User: What chemical problem does this site pose for a binder?

Reply: The target, a bacterial KANL3/Tex30 alpha/beta hydrolase-like domain-containing protein, presents a largely nonpolar surface between a strand and a helix, with charged residues around the rim. A binder has to cover that surface while satisfying the strand's backbone hydrogen bonds. All structures and binding outcomes here are computational predictions, with no assay behind them.

User: Here is the target: MTSLAAAAEPLPRVRGIVFFGFPLHRPGTPGTDRAEHLSDVTIPMLFLQGTRDKLADLNLLQPICSKLKATLHIIDGGDHSFNVRKSADKTMDDAYDEMAEVVARWAKG

And the starting minibinder, 77 residues long: NNGKITKKDFKKQVKEKIKELEKEEKKNKGKDPMVTMMIRVLKRLLKILSNKGFKLPDKPPKGASKSGQNQILLAEN

Computed backbone of the complex, before any changes:
């Protein structure tokens, strides 16, 4: 509920938010209601989201992030916990490295 | 009026978040894959932040407050 608290009243000393798999909707029930409060968040947001995340249809999330001018980074093959299939060219360690590098780069500006 | 987060402050926040998540992992006996994932990602981030060549920028993240608070919230959902 961190994003909801930030939308209702900006947290002192908080300068940005990183979402590890934003739960936009329930599995099988696409919708955007859970993102409505994000327009009231005034600090930078980074969304890390997997392409296989059943809680966030990227066709819905991507336009939301664009309108918010939030940074969206997509983890190819990741589910909601960012698990990737080992049969692909990407391992779990590759996904973890990618996310850490993105957060570091985002914090740099 | 410098709103930039320092390397030291960011490392401190990451370390504190890792400790929080490790307590949660112990409490739930490692059964929450989101907590496990975040610990592993944040430990990698801490290594990146600990490299002597890593520097934070002179300007704040986009939309940062001018109040001079140097914290970035790492949120899970």
């Amino acid at each position: 509920m961190t994003s909801l608290a930030a939308a209702a009243e900006p947290l002192p000393r908080v300068r940005g938010i990183v979402f590890f798999g934003f739960p936009l909707h329930r599995p099988g029930t696409p919708g955007t209601d859970r993102a409505e409060h994000l327009s009231d968040v005034t600090i930078p947001m980074l969304f890390l989201q997997g392409t296989r995340d059943k809680l966030a249809d990227l066709n819905l999330l991507q336009p939301i992030c664009s309108k918010l001018k939030a940074t969206l980074h997509i983890i190819d093959g990741g589910d909601h916990s960012f698990n990737v299939r080992k049969s692909a060219d990407k391992t779990m360690d590759d996904a973890y490295d990618e996310m850490a590098e993105v957060v570091a780069r985002w914090a740099k500006g | 009026n410098n709103g930039k987060i320092t390397k030291k402050d960011f490392k401190k926040q990451v370390k504190e978040k890792i400790k929080e998540l490790e307590k949660e992992e112990k409490k739930n006996k490692g059964k929450d894959p989101m907590v496990t994932m975040m610990i592993r990602v944040l430990k990698r981030l801490l290594k990146i932040l600990s490299n002597k060549g890593f520097k934070l920028p002179d300007k704040p993240p986009k939309g940062a407050s001018k109040s001079g608070q140097n914290q970035i919230l790492l949120a899970e959902n």

How do they meet?

Reply: In the model, the binder's second helix lays M37, V41, L45 and I48 along the target helix spanning Y96 to A104. Binder residues 71 to 75 run beside target R13 to V18, pairing backbone to backbone. Each mutant alters the best binder so far, called the template.

User: Does the R44N, Q69W mutant bind more tightly or more loosely than the starting design?

Reply: Neither; it is predicted to bind about as well, so the template stays. Binder R44 forms salt bridges with target D93 and D97, whereas asparagine only hydrogen-bonds to D97. W69 grazes target R13 and R15, where glutamine rested. The pose shifts and binder R40 takes up a salt bridge to D93, which may compensate.

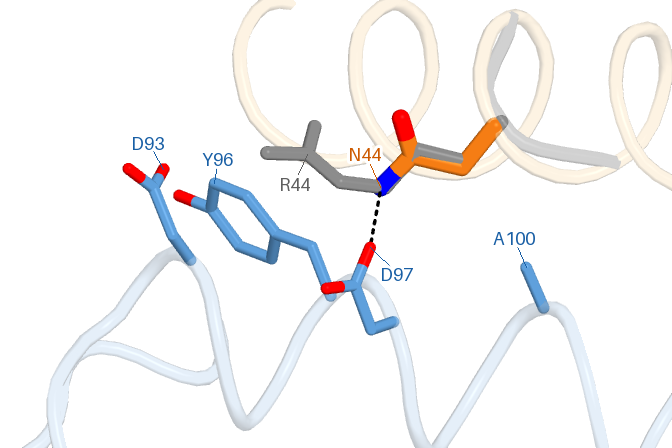
R44N near target D93, Y96 and D97, with the old side chain gray, the new one orange and target residues blue. These views use one predicted model apiece and draw its polar contacts as dashes; the description keeps to bonds found in a majority of the models.

User: Does Q71K improve binding, or is it a liability?

Reply: It improves predicted binding and enters the template. Lysine keeps glutamine's backbone hydrogen bonds to target R13 and R15, but brings a positive charge near R13, which hardly explains a gain. The benefit may come from the shifted pose, in which binder N70 hydrogen-bonds to R15 and binder L74 reaches target F20.

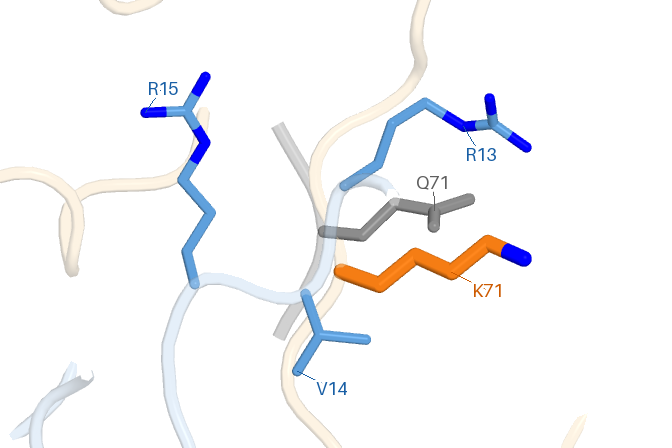
Q71K beside target R13, V14 and R15.

User: Is the F54L, L56V mutant a stronger binder than the template, or a weaker one?

Reply: A weaker one, by prediction. Binder F54 lies against target A104 and K108, and leucine loses steady contact, while V56 still touches K108. The pose moves, costing binder N70 and K71 hydrogen bonds. Losing the ring's reach is a plausible cause, though both mutations shrink a side chain.

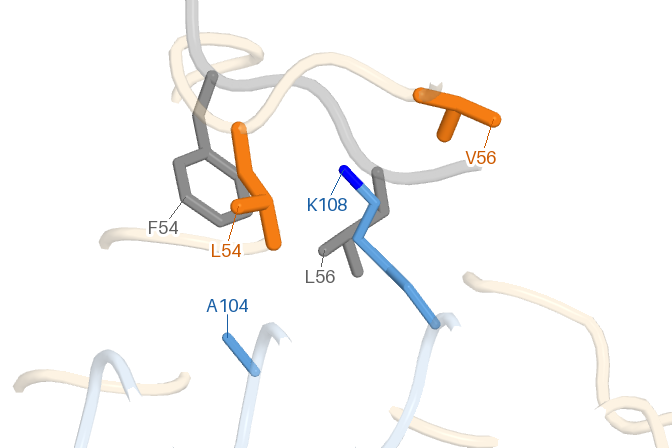
F54L and L56V near target A104 and K108, with the old binder laid onto the new pose.

User: Is G3L with N70P likely to strengthen binding?

Reply: Yes, the prediction favors it, and both are carried forward. Binder G3 only skims the target, whereas leucine settles against R15, P44, W106 and A107, a mostly nonpolar patch suited to it. P70 gives up asparagine's hydrogen bond to target R15 but stays in contact. Binder N2 also gains hydrogen bonds, so the credit cannot yet be assigned.

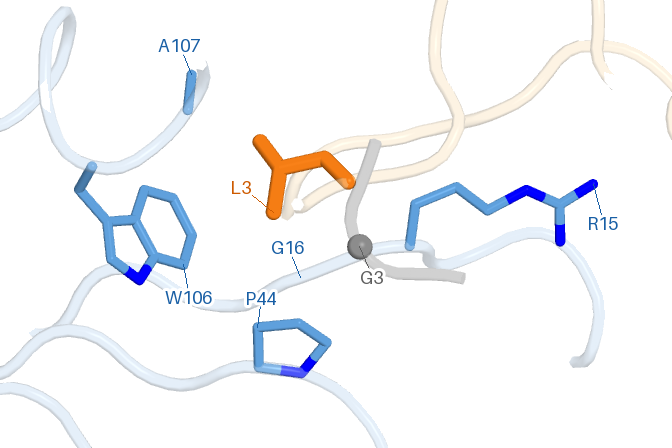
G3L among target R15, P44, W106 and A107.

User: Does E76I make this a weaker binder?

Reply: Not weaker, just equivalent in the model, and it is not kept. Binder E76 hardly reaches target S3, while isoleucine meets the ring of target F20. That is a sensible nonpolar pairing, but binder N2 loses its hydrogen bonds to target W106 and A107, perhaps cancelling the benefit.

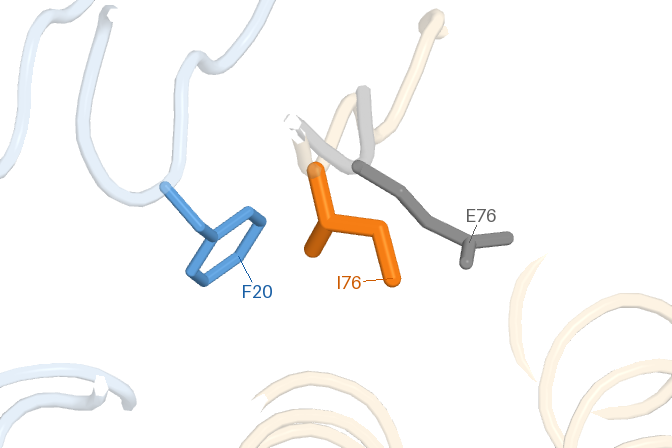
E76I next to target F20.

User: With N77Q, is binding tighter or looser?

Reply: It is predicted to be about the same, leaving the template unchanged. Binder N77 touches target P23 and hydrogen-bonds to H80; the longer glutamine keeps only P23. That hydrogen bond appears dispensable.

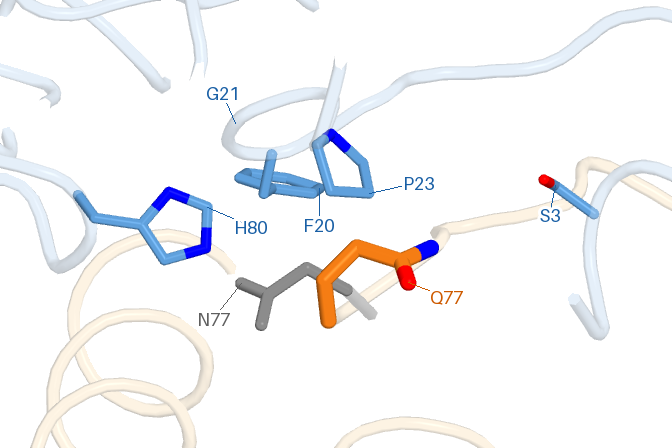
N77Q near target S3, P23 and H80.

User: Do N1S and F54Y help or hurt?

Reply: They help, according to the prediction, and both join the template. Tyrosine preserves the binder ring's contact with target A104 and K108, and its hydroxyl allows a hydrogen bond to the A104 backbone. Binder S1, like asparagine before it, only brushes the target's C-terminal end. Tyrosine is the likelier contributor, but it is not tested alone.

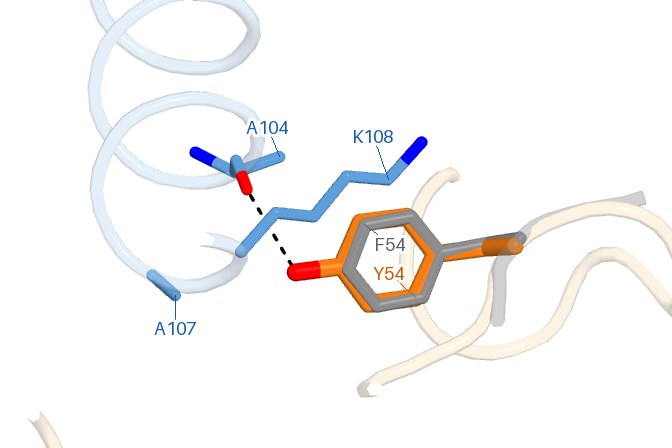
F54Y beside target A104, A107 and K108.

User: Which better describes the M37H, L73W mutant, stronger or weaker?

Reply: Weaker, as computed. Binder M37 nestles among target F20, F82, Y96 and M99. Histidine hydrogen-bonds to target N83 and Y96 but leaves F20, F82 and M99, probably a poor trade in so greasy a pocket. W73 keeps the strand pairing, but contacts target T2 and V14 instead of I17. Either mutation could be responsible.

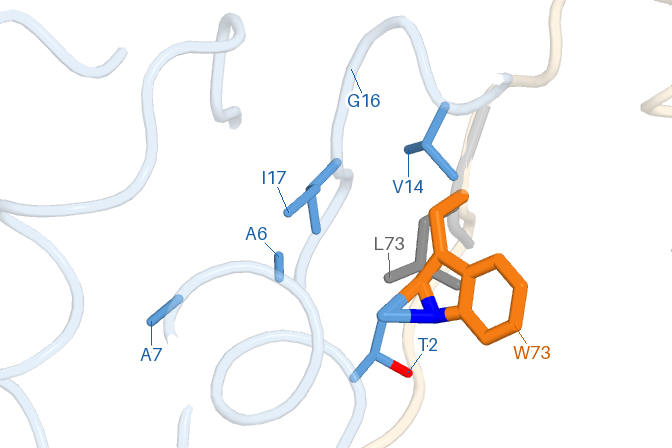
L73W near target T2, V14 and I17.

User: Are P33K and I72L likely to strengthen binding?

Reply: No, they probably weaken it. Binder P33 rests on target S81, which lysine scarcely reaches. At binder position 72, leucine trades target R15 for V18 and W106, and binder L74 loses target F20. Even this conservative swap may disturb the fit, though its effect cannot be separated from the lysine's.

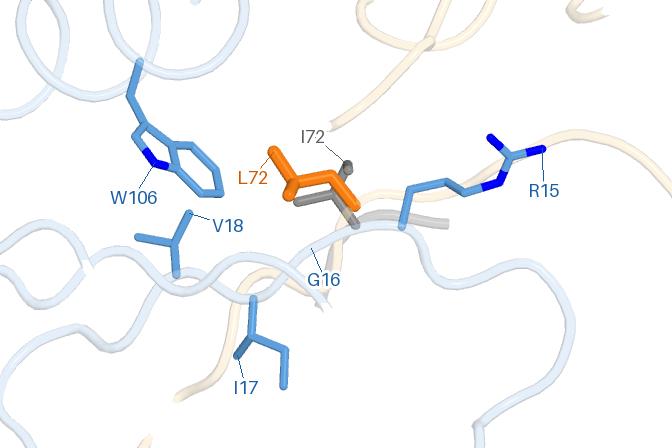
I72L among target R15, G16, V18 and W106.

User: Do K71E and N77V weaken binding?

Reply: Yes, the predicted binding is weaker. Glutamate keeps the backbone bonds to target R13 and R15 and removes the like-charge pairing, yet forms no salt bridge. Valine still touches target P23 but cannot make the hydrogen bond that binder N77 now has with target S3. The contacts do not settle which matters.

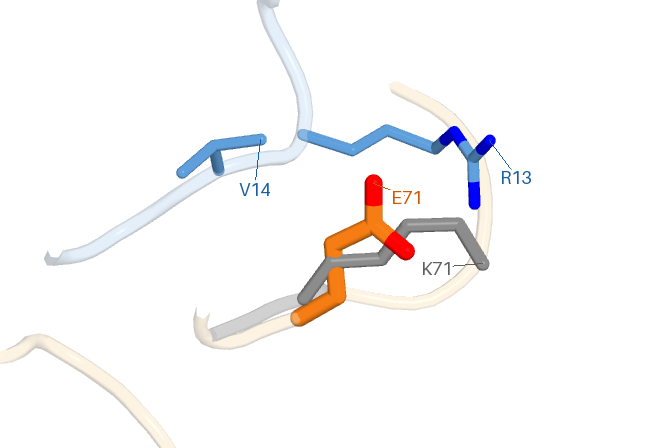
K71E beside target R13 and V14.

User: Does the L73P, N77Q mutant hold on more tightly or more loosely?

Reply: More loosely, in the model. Binder L73 hydrogen-bonds through its backbone to target G16 and V18. Proline has no amide hydrogen to donate, and it ends up against the target's V41 with the pairing gone. As the pose shifts, binder L3 leaves its patch and Q77 loses the bond to target S3. Since N77Q alone is neutral on an earlier template, proline is the likelier cause.

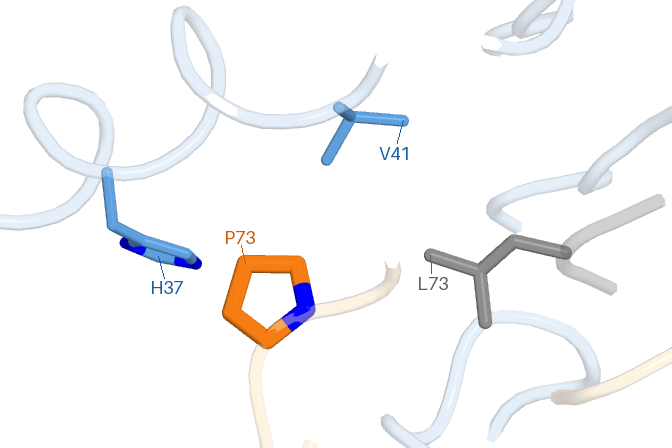
L73P near the target's H37 and V41, with the old binder laid onto the new pose.

User: Is R40K with A64G an improvement or a liability?

Reply: Neither; it is predicted to be neutral and is not adopted. Lysine leans on target Y96 as arginine does. Binder A64 only grazes target R15, so glycine has little to lose.

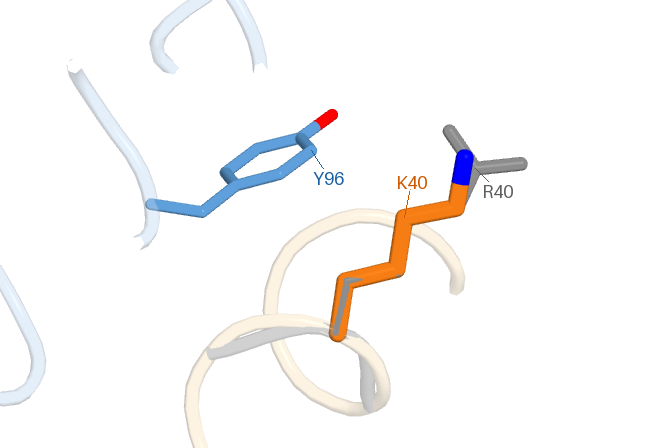
R40K against target Y96.

User: Do L73K and N77Q give a stronger binder or a weaker one?

Reply: The prediction is a weaker one. The pose changes, neither new residue holds a steady target contact, and binder I72 leaves target R15 and G16. Gone too are position 73's strand bonds and its contact with target I17, whose nonpolar side chain presumably suits leucine better than a charge.

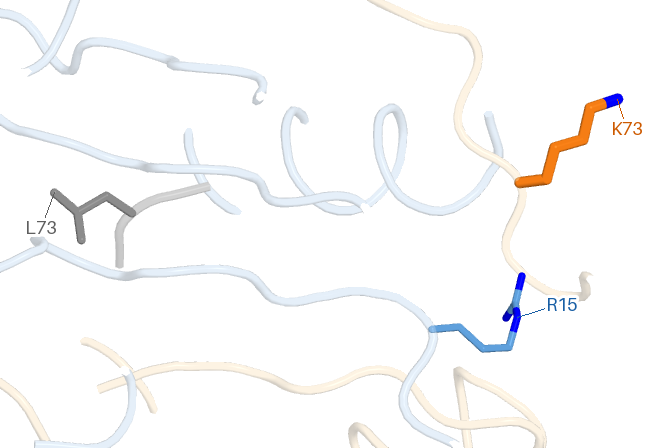
L73K near target R15, with the old binder laid onto the new pose.

User: Is K71V together with L73K likely to strengthen binding?

Reply: No, it probably weakens it. This time both positions keep their backbone hydrogen bonds, and V71 still touches target R13 and V14. But K73 contacts target T2 and V14 instead of I17, and binder I72 again loses R15 and G16. Backbone pairing alone seems insufficient, although valine may share the blame.

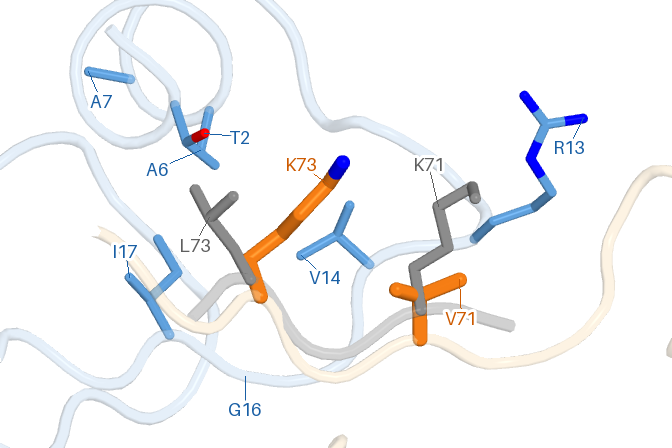
K71V and L73K along target R13, V14, G16 and I17.

User: Does R40P make the binder weaker?

Reply: No, it is computed to be equivalent, and the template stands. Proline touches target Y96 just as arginine does. Proline usually strains a helix, and the contacts do not explain this tolerance, but the binder evidently needs no charge here.

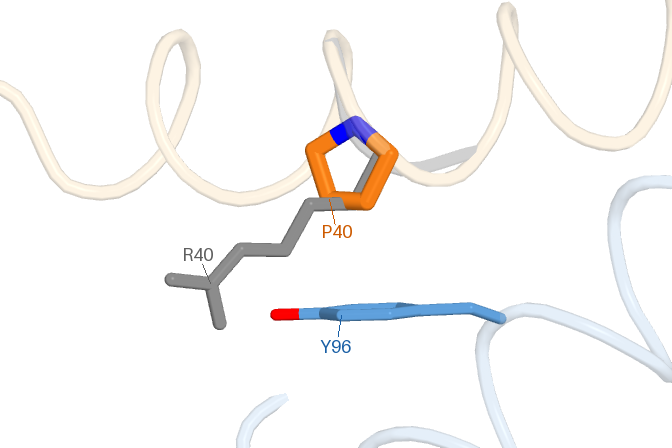
R40P against target Y96.

User: Is binding tighter or looser with R44H and P70A?

Reply: It is predicted to be looser. Histidine hydrogen-bonds to target D97 but loses arginine's salt bridges and its contact with Y96. A70 still touches target R15, though it should stiffen the binder loop less than proline. The earlier R44N mutant loses those bridges at no net cost, with binder R40 stepping in; no such replacement appears here, which may be the difference.

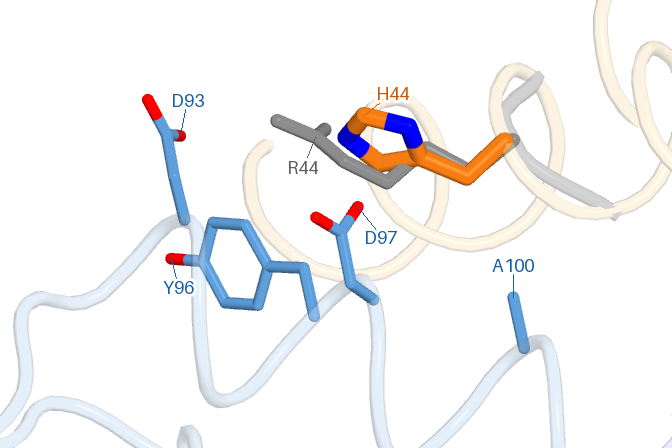
R44H near target D93, Y96 and D97.

User: Does L3D improve binding or detract from it?

Reply: It is a predicted liability. Aspartate abandons target P44, W106 and A107 and only skims R15, without a salt bridge. As a lone mutation, it shows that leucine suits this patch better than a short, charged side chain, and suggests that G3L contributes to the earlier gain.

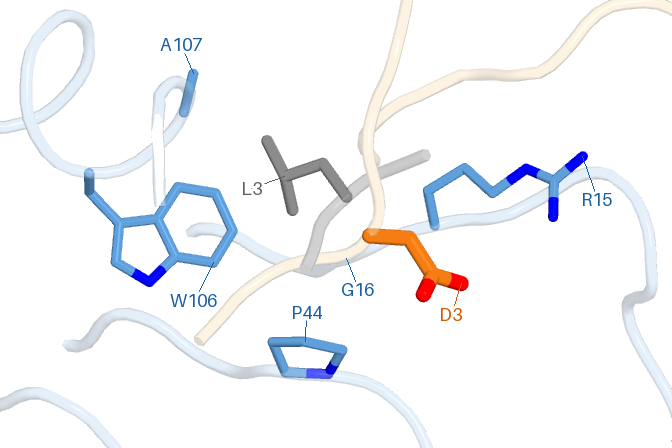
L3D near target R15, P44, W106 and A107.

User: Which describes the R44P, L45I mutant, stronger or weaker?

Reply: Far weaker, by prediction. Proline loses the salt bridges to target D93 and D97, hardly touching even A100, and may distort the binder helix. I45 contacts target A100 and V103, where leucine covers V103 and A104. The pose shifts and binder I48 loses target E101. Helix disruption is plausible, but isoleucine's share is unknown.

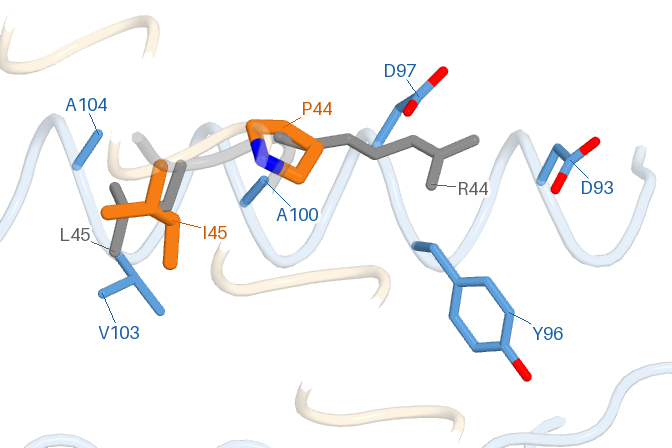
R44P and L45I facing target D93, D97, A100, V103 and A104.

User: Which design comes out best overall?

Reply: The template carrying N1S, G3L, F54Y, N70P and Q71K. It is predicted to bind far better than the start, with a confidently modelled interface.

Its sequence is: SNLKITKKDFKKQVKEKIKELEKEEKKNKGKDPMVTMMIRVLKRLLKILSNKGYKLPDKPPKGASKSGQPKILLAEN

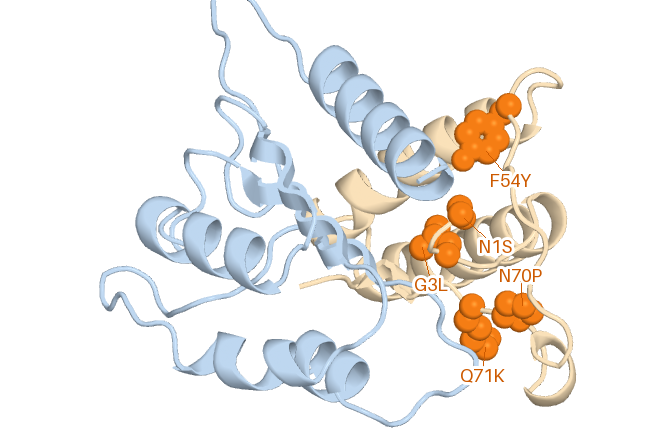
The final complex, with the target pale blue, the binder pale orange and side chains that differ from the start as orange spheres.

User: So what does this target want from a binder?

Reply: The predictions favor a nonpolar helix face beside a paired strand. On the helix, binder M37 fills the pocket at target F20 and F82, while V41, L45 and I48 follow the target helix, and R44 meets D93 and D97. Along the strand, binder residues 71, 73 and 75 supply backbone hydrogen bonds, with leucine at 73 against target I17. The best design also has lysine at 71 and proline at 70, for reasons the contacts leave unclear.

At the edges, the models favor leucine at binder position 3, against target P44, W106 and A107, and an aromatic ring at 54, ideally one able to hydrogen-bond to the A104 backbone. Binder positions 40 and 76 look tolerant.

They disfavor aspartate at binder position 3. With less certainty, because these mutations come in pairs, they also argue against histidine at 37, leucine at 54, proline at 44, and proline, lysine or tryptophan at 73.